Engineer: The target is Surface antigen domain-containing protein: MSFEKPKNALLTRCVRAMSPLLLLTGMTAAQASNLNFLNDTPMSYIKKPDMDSIKVALTDVLNTKKDGETTQWTNKGTGNSVKIDAAMTPESTSHEGSKTCRNVAVVLSAKGQSMNLHPRFCGTGKTDWALQKR

The starting nanobody, numbered sequentially along its chain, is: QVKLEESGGGLVQAGGSLRLSCAASGRTDDILFTGWFRQTPGKERELVAAIYRFFETTHYADSVKGRFTISRDNAKSTVYLQMNSLKPEDTAVYYCAARPFGSSYLYWGPGTQVTVSS

Folding the sequences together gives this model.
């Protein structure tokens, strides 16, 4: 038997005070294609302390590492029982007026899966690196 | 606790555009990702687009790539879905969903109807 989660349109049809037998037609549970994809990526295992830790490591990479130089990060010490790894490699560096901008390749891995990410950051000093929109 | 409220749905001609908004309230700093899903009668909800807190990484269903753009305004705790070049097959109820850090399930909004007429 399948149940569908209530839909706004169904709930807004004002079926109140009607026959309770309408509830017996069976509501199918909402099942969404690709929901498990969102839950089975390396990102799905990230917890807030992991994100804080990788931000510190990434800031060091942005400030001190050459293009092509890979830095390894792991979430050791964050309290997460799932091991998460990141390989961070600056790919390019440009100067745009007073700002320095860097693209960084990030390979994020957990539970035998990995994702490739290519964020871009711009900043004017050591502490103002800002993620740029794609 | 996270509460989500969608807006921006409506009737639009094919080829037109709509912008959906998903406003989040409550423990919004705990959200790992926010996604847009859609559902037509008799079918399962399908993922349309998602945006993660982690580097604002985005994901799109193949059927919407190049036409839809997901974005986040952190100051307003709001996620947008810009839908361009709309087709009749995009007609559906669109749901916003969010997954907090450390959660095994999604919080869902009540949904908003999008109808694309030919």

Analyst: All structures and binding effects here are computed, not measured, and may be mistaken.

Engineer: What does p.Phe54Leu do? This CDR2 phenylalanine rests against target Met43, Ile46, Ile54, Leu108 and Leu117.

Analyst: It is predicted to improve binding and becomes the current lead. Leucine contacts target Met43 and Met51, while binder Arg99 gains a hydrogen bond to the target's Leu38 backbone. A smaller hydrophobic side chain may let the binder settle better.

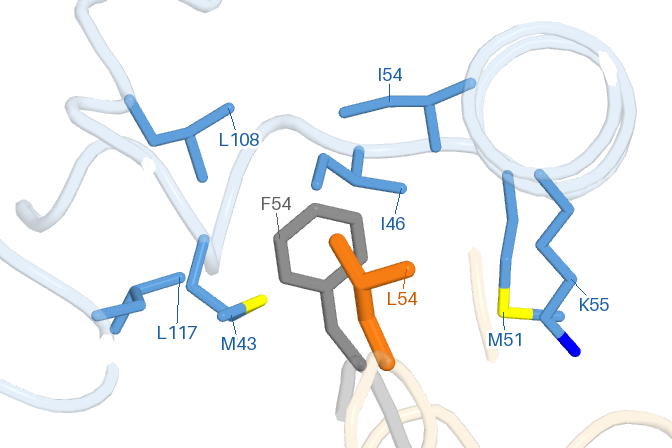
Close-up of p.Phe54Leu near target Met43, Ile46 and Met51, with the old side chain gray, the new one orange and target residues blue. The close-ups each come from a single predicted structure, whose polar contacts are dashed; the description keeps to bonds found in a majority of the models.

Engineer: And p.His59Leu, where the CDR2 histidine lies against target Phe37?

Analyst: Predicted affinity is essentially unchanged, so histidine stays. Leucine only grazes target Leu38, suggesting that the Phe37 contact contributes little.

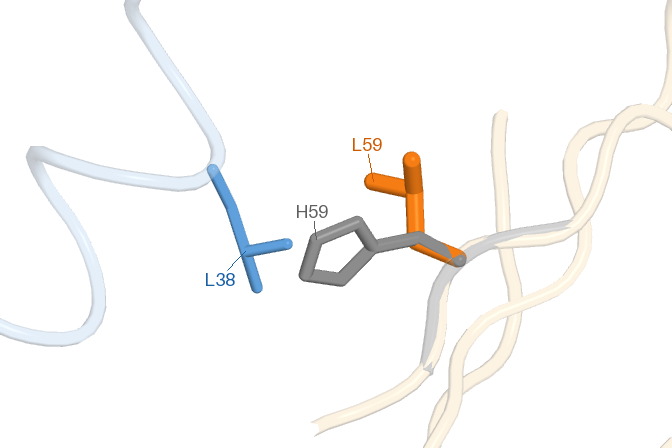
p.His59Leu beside target Leu38, with the old binder overlaid on the new pose.

Engineer: What about p.Phe55Leu with p.Thr57Pro? In CDR2, Phe55 touches target Leu58, Val106, Leu117, Pro119 and Phe121, and Thr57 touches Met43 and Leu117.

Analyst: The modelled interface improves, and both mutations enter the current lead. Leu55 keeps target Val106, Leu117 and Pro119, Pro57 adds Met115, and binder Leu54 picks up target Ile46. Proline may stiffen the loop and suit this nonpolar surface, but the two effects aren't separated.

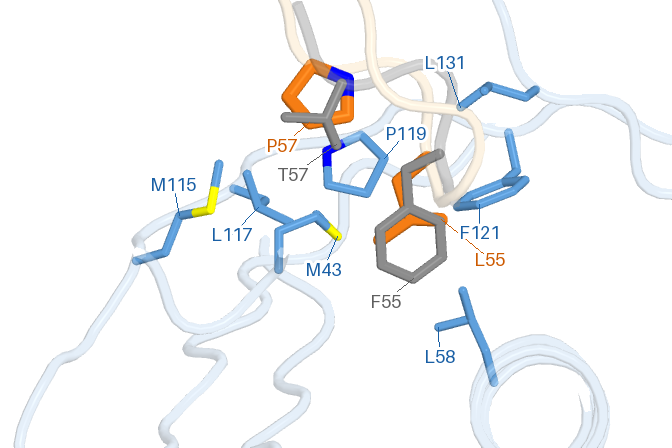
p.Phe55Leu and p.Thr57Pro among target Met43, Met115, Leu117 and Pro119.

Engineer: Take p.Tyr52Leu, p.Leu55Glu and p.Arg99His together. Tyr52 in CDR2 meets target Met43, Leu55 has those hydrophobic neighbours, and Arg99 in CDR3 hydrogen-bonds to target Asn39.

Analyst: This mutant is expected to be a much weaker binder and is dropped. No reliable binding arrangement emerges. Burying glutamate's charge is a plausible cause, though either other mutation could contribute.

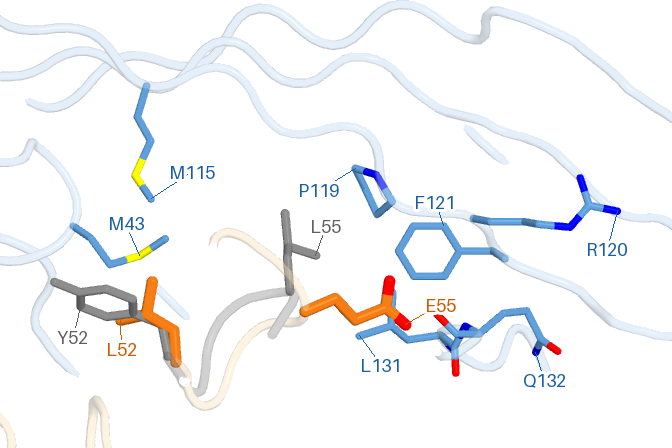
p.Leu55Glu and p.Tyr52Leu near target Met43, Pro119 and Phe121, with the mutant overlaid on the earlier pose.

Engineer: How do p.Leu32Asn, p.Phe33Leu and p.Tyr52Phe fare? In CDR1, Leu32 brushes target Met43, Ser44 and Ile46, and Phe33 contacts Leu38. Tyr52 still meets Met43.

Analyst: They come out ahead in the prediction, forming the current lead. The binder repositions: Asn32 hydrogen-bonds to the target's Met43 backbone, Leu33 keeps Leu38, and Phe52 touches Met43 and Ser44. Trading a loose contact for a hydrogen bond may help, but the credit belongs to the set.

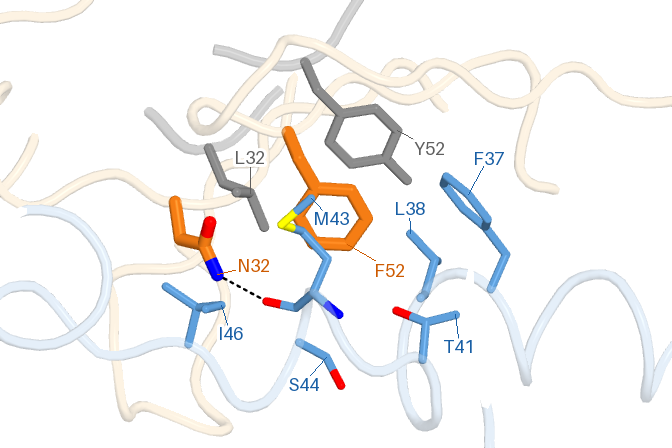
p.Tyr52Phe and p.Leu32Asn near target Leu38, Met43 and Ser44.

Engineer: Consider p.Asp30Asn with p.Leu54Lys. Asp30 in CDR1 hardly reaches target Lys48, while Leu54 now nestles among target Met43, Ile46, Met51, Ile54 and Lys55.

Analyst: The pair is expected to reduce affinity sharply, so neither is kept. The prediction finds no dependable placement. I suspect the lysine, which would bring positive charge into a largely hydrophobic site beside target Lys55, although it isn't tested alone.

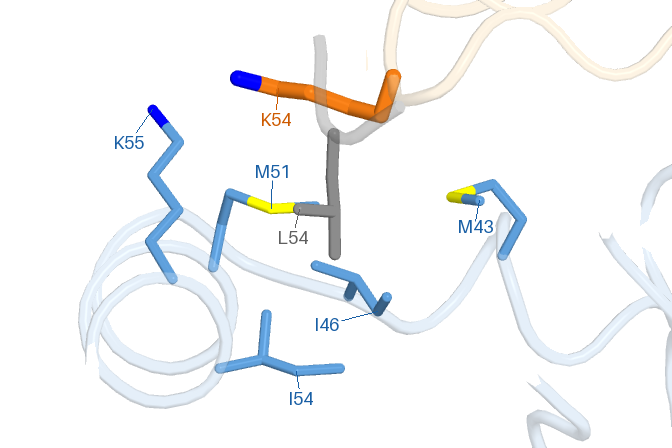
p.Leu54Lys among target Met43, Ile46, Met51, Ile54 and Lys55.

Engineer: What happens with p.Glu56Trp? This CDR2 glutamate contacts target Leu131, forms a salt bridge with Lys133 and makes a backbone hydrogen bond to Arg134.

Analyst: The prediction comes out level, and Glu56 remains. In a shifted pose, tryptophan lies along target Leu131, Gln132 and Lys133, and binder Phe52 gains target Leu38. That packing may offset the lost polar bonds, including framework Arg72's backbone bond to target Lys133.

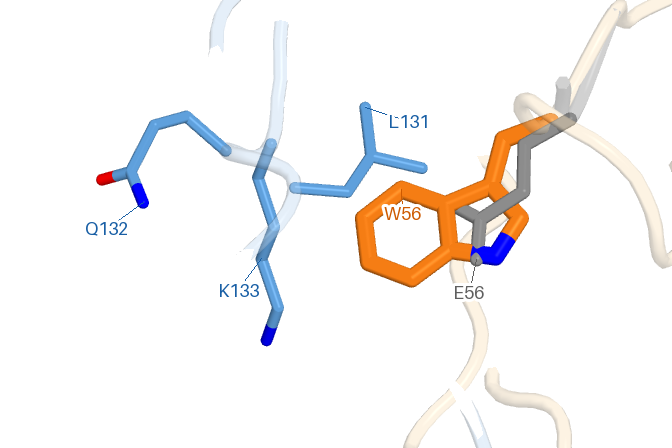
p.Glu56Trp beside target Leu131, Gln132 and Lys133, with the old binder overlaid on the new pose.

Engineer: Suppose p.Glu56Trp comes with p.Ser104Arg, at a CDR3 serine with no stable target contact?

Analyst: Expected affinity again holds steady, and the current lead stands. Trp56 has the same neighbours, and Arg104 finds no lasting partner, probably explaining its lack of effect. As the binder moves, its Leu47 and His59 reach target Asn34, while Asn32 and Arg72 lose their hydrogen bonds.

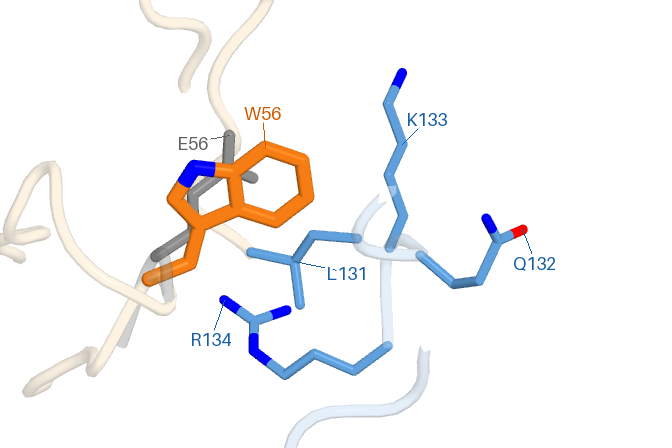
p.Glu56Trp with target Leu131, Gln132, Lys133 and Arg134.

Engineer: How about p.Leu54Val, p.Pro57Glu and p.His59Tyr? Leu54 occupies its hydrophobic site, Pro57 touches target Met43, Met115 and Leu117, and His59 meets Phe37.

Analyst: The modelled interface deteriorates badly, and the mutant is set aside. Val54 loses target Ile54 and Lys55, Glu57 loses Met115 but forms a salt bridge with Arg134, and Tyr59 keeps Phe37. The new charge pair apparently cannot make up for thinner packing, though no single mutation can be blamed.

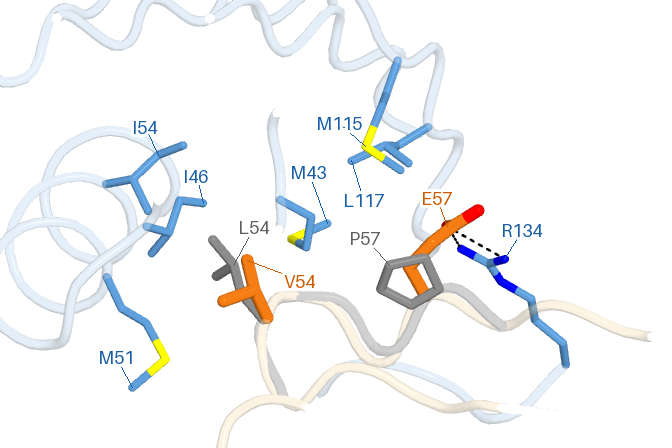
p.Leu54Val and p.Pro57Glu near target Met43, Ile54, Met115 and Arg134.

Engineer: And p.Phe101Gly? That CDR3 ring lies across target Ile46, Lys47, Lys48 and Met51.

Analyst: Predicted binding hardly changes, and Phe101 is retained. Glycine only skims target Ser44, Ile46 and Lys47. The binder shifts, with Asp29 trading its salt bridge to target Lys48 for simple contact. Binder Asn32 gains a hydrogen bond to the target's Ile46 backbone, which may partly compensate.

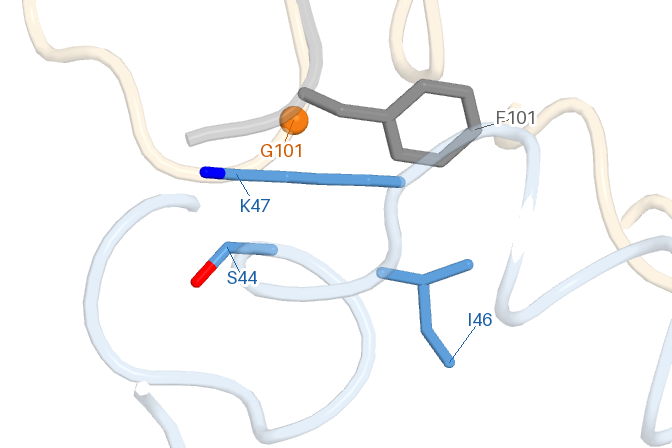
p.Phe101Gly near target Ser44, Ile46 and Lys47, with the old binder overlaid on the new pose.

Engineer: What of p.Asp29Gln, p.Leu55Tyr and p.Phe101Tyr? Asp29 in CDR1 pairs with target Lys48, Leu55 touches Val106, Leu117 and Pro119, and Phe101 spans Ile46 to Met51.

Analyst: They are predicted to impair binding severely and aren't carried forward. No credible bound position is found. A buried hydroxyl at binder position 55 could be costly, but the other mutations cloud that inference.

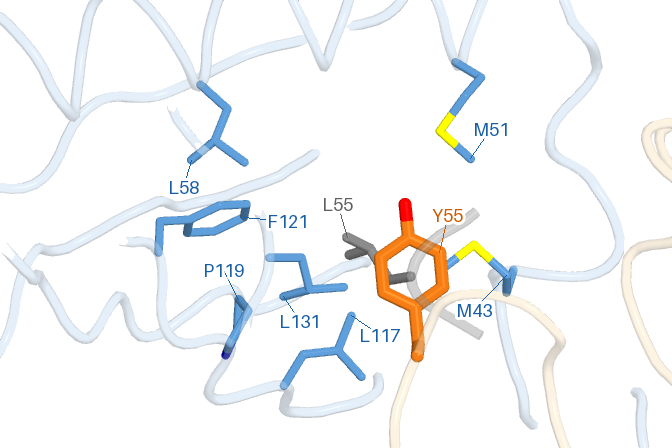
p.Leu55Tyr near target Leu58, Leu117, Pro119 and Phe121.

Engineer: Now p.Phe52Met with p.His59Phe, where Phe52 contacts target Met43 and Ser44, and His59 contacts Phe37?

Analyst: This mutant falls behind in the prediction, leaving the current lead in place. Met52 keeps only target Met43, and Phe59 moves to Leu38. The pose changes, separating binder Leu54 from target Lys55 and binder Pro57 from target Met115. The ring at 52 may help seat CDR2, though the pair doesn't isolate it.

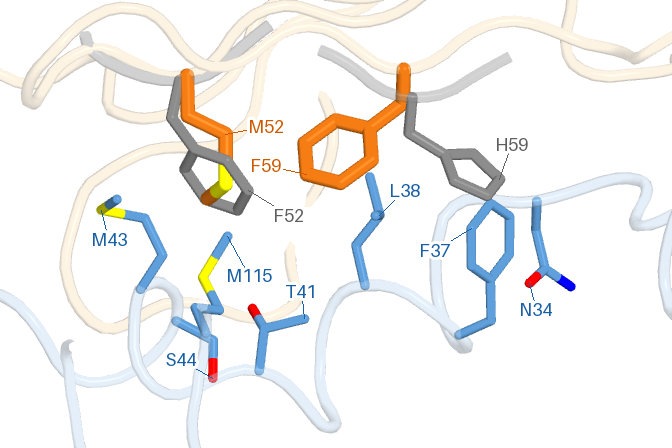
p.Phe52Met and p.His59Phe near target Phe37, Leu38, Met43 and Ser44.

Engineer: What does p.Leu54Arg do alone, replacing the leucine among target Met43, Ile46, Met51, Ile54 and Lys55?

Analyst: A large drop in affinity is expected, so leucine stays. Arginine retains only target Met51. The displaced binder also loses Asp29's salt bridge, Asn32's hydrogen bond and Arg53's contact with target Met51. This site probably accommodates a long, charged side chain poorly.

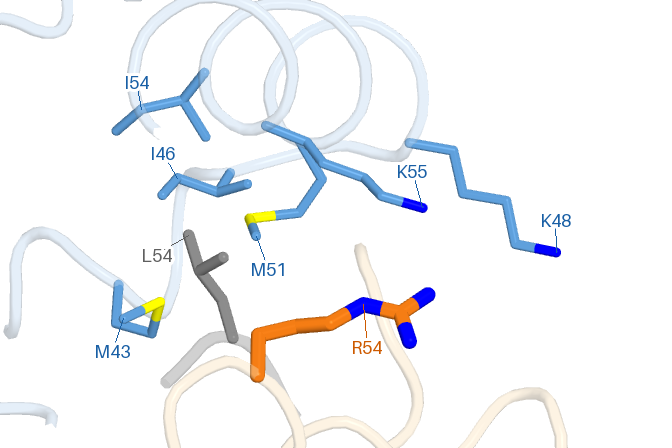
p.Leu54Arg among target Met43, Ile46, Met51, Ile54 and Lys55.

Engineer: And p.Thr58Val, at a CDR2 threonine that just brushes target Arg134?

Analyst: The modelled interface is about as good as before, and the mutation isn't adopted. The pose moves and valine makes no consistent contact, so this position seems peripheral.

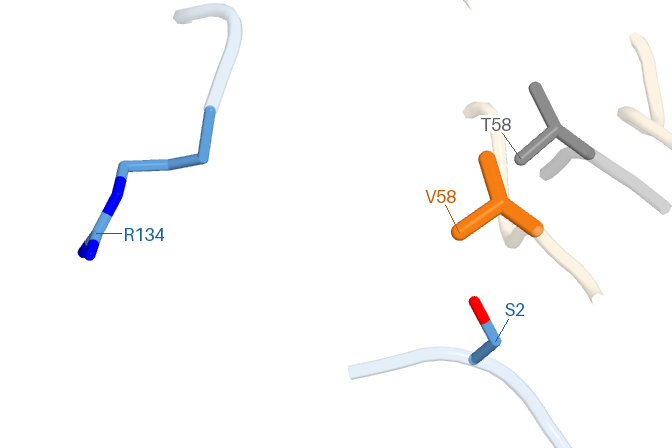
p.Thr58Val with target Ser2 and Arg134.

Engineer: What about p.Leu55Phe, restoring the original ring where leucine touches target Val106, Leu117 and Pro119?

Analyst: The two are roughly tied in the prediction, so Leu55 remains. Phenylalanine gains target Ile54, Leu58 and Phe121 but gives up Leu117. Either hydrophobic shape seems to fit, hinting that Pro57 drove the earlier gain, although the surrounding sequence has since changed.

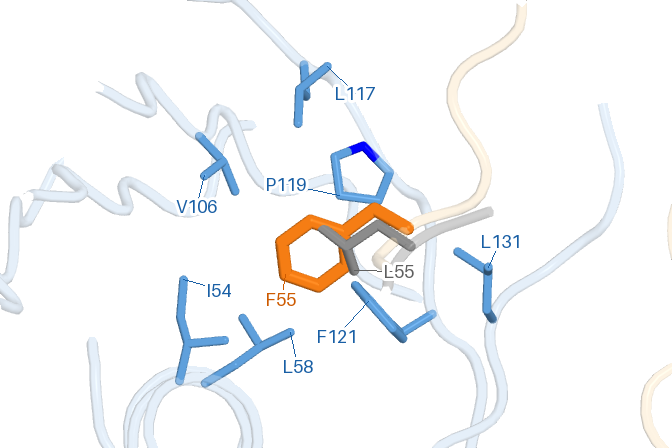
p.Leu55Phe among target Ile54, Leu58, Val106, Pro119 and Phe121.

Engineer: Which design is best overall?

Analyst: The one carrying p.Leu32Asn, p.Phe33Leu, p.Tyr52Phe, p.Phe54Leu, p.Phe55Leu and p.Thr57Pro. It has a confidently modelled interface and is expected to be a much stronger binder than the start: QVKLEESGGGLVQAGGSLRLSCAASGRTDDINLTGWFRQTPGKERELVAAIFRLLEPTHYADSVKGRFTISRDNAKSTVYLQMNSLKPEDTAVYYCAARPFGSSYLYWGPGTQVTVSS

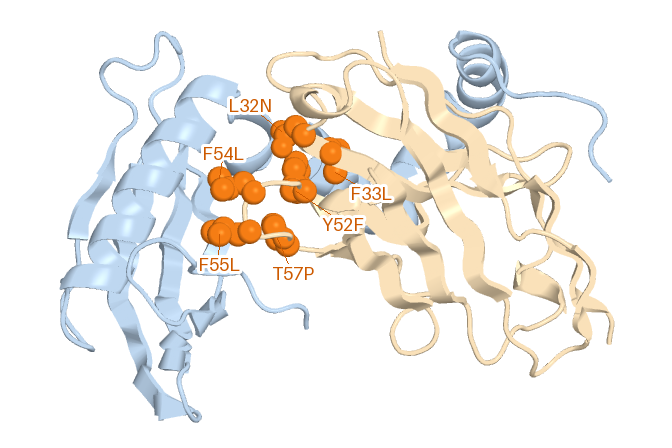
The whole final complex, with the target pale blue, the binder pale orange and side chains differing from the start as orange spheres.

Engineer: So what does this target want from a binder?

Analyst: The predictions favor a hydrophobic CDR2 against the target's helical Met43, Met51 and Ile54 and its strand residues Val106, Met115 and Leu117. On the binder, that means leucine at 54, leucine or phenylalanine at 55, and probably proline at 57 and an aromatic ring at 52. Polar contacts from Asp29, Asn32, Glu56 and Arg99 surround this core, while positions 56, 58, 59, 101 and 104 each tolerate a substitution without predicted gain. The clearest thing to avoid is positive charge at 54. Glutamate at 55 or 57, tyrosine at 55 and valine at 54 also look unfavorable, though they appear only in combined mutants.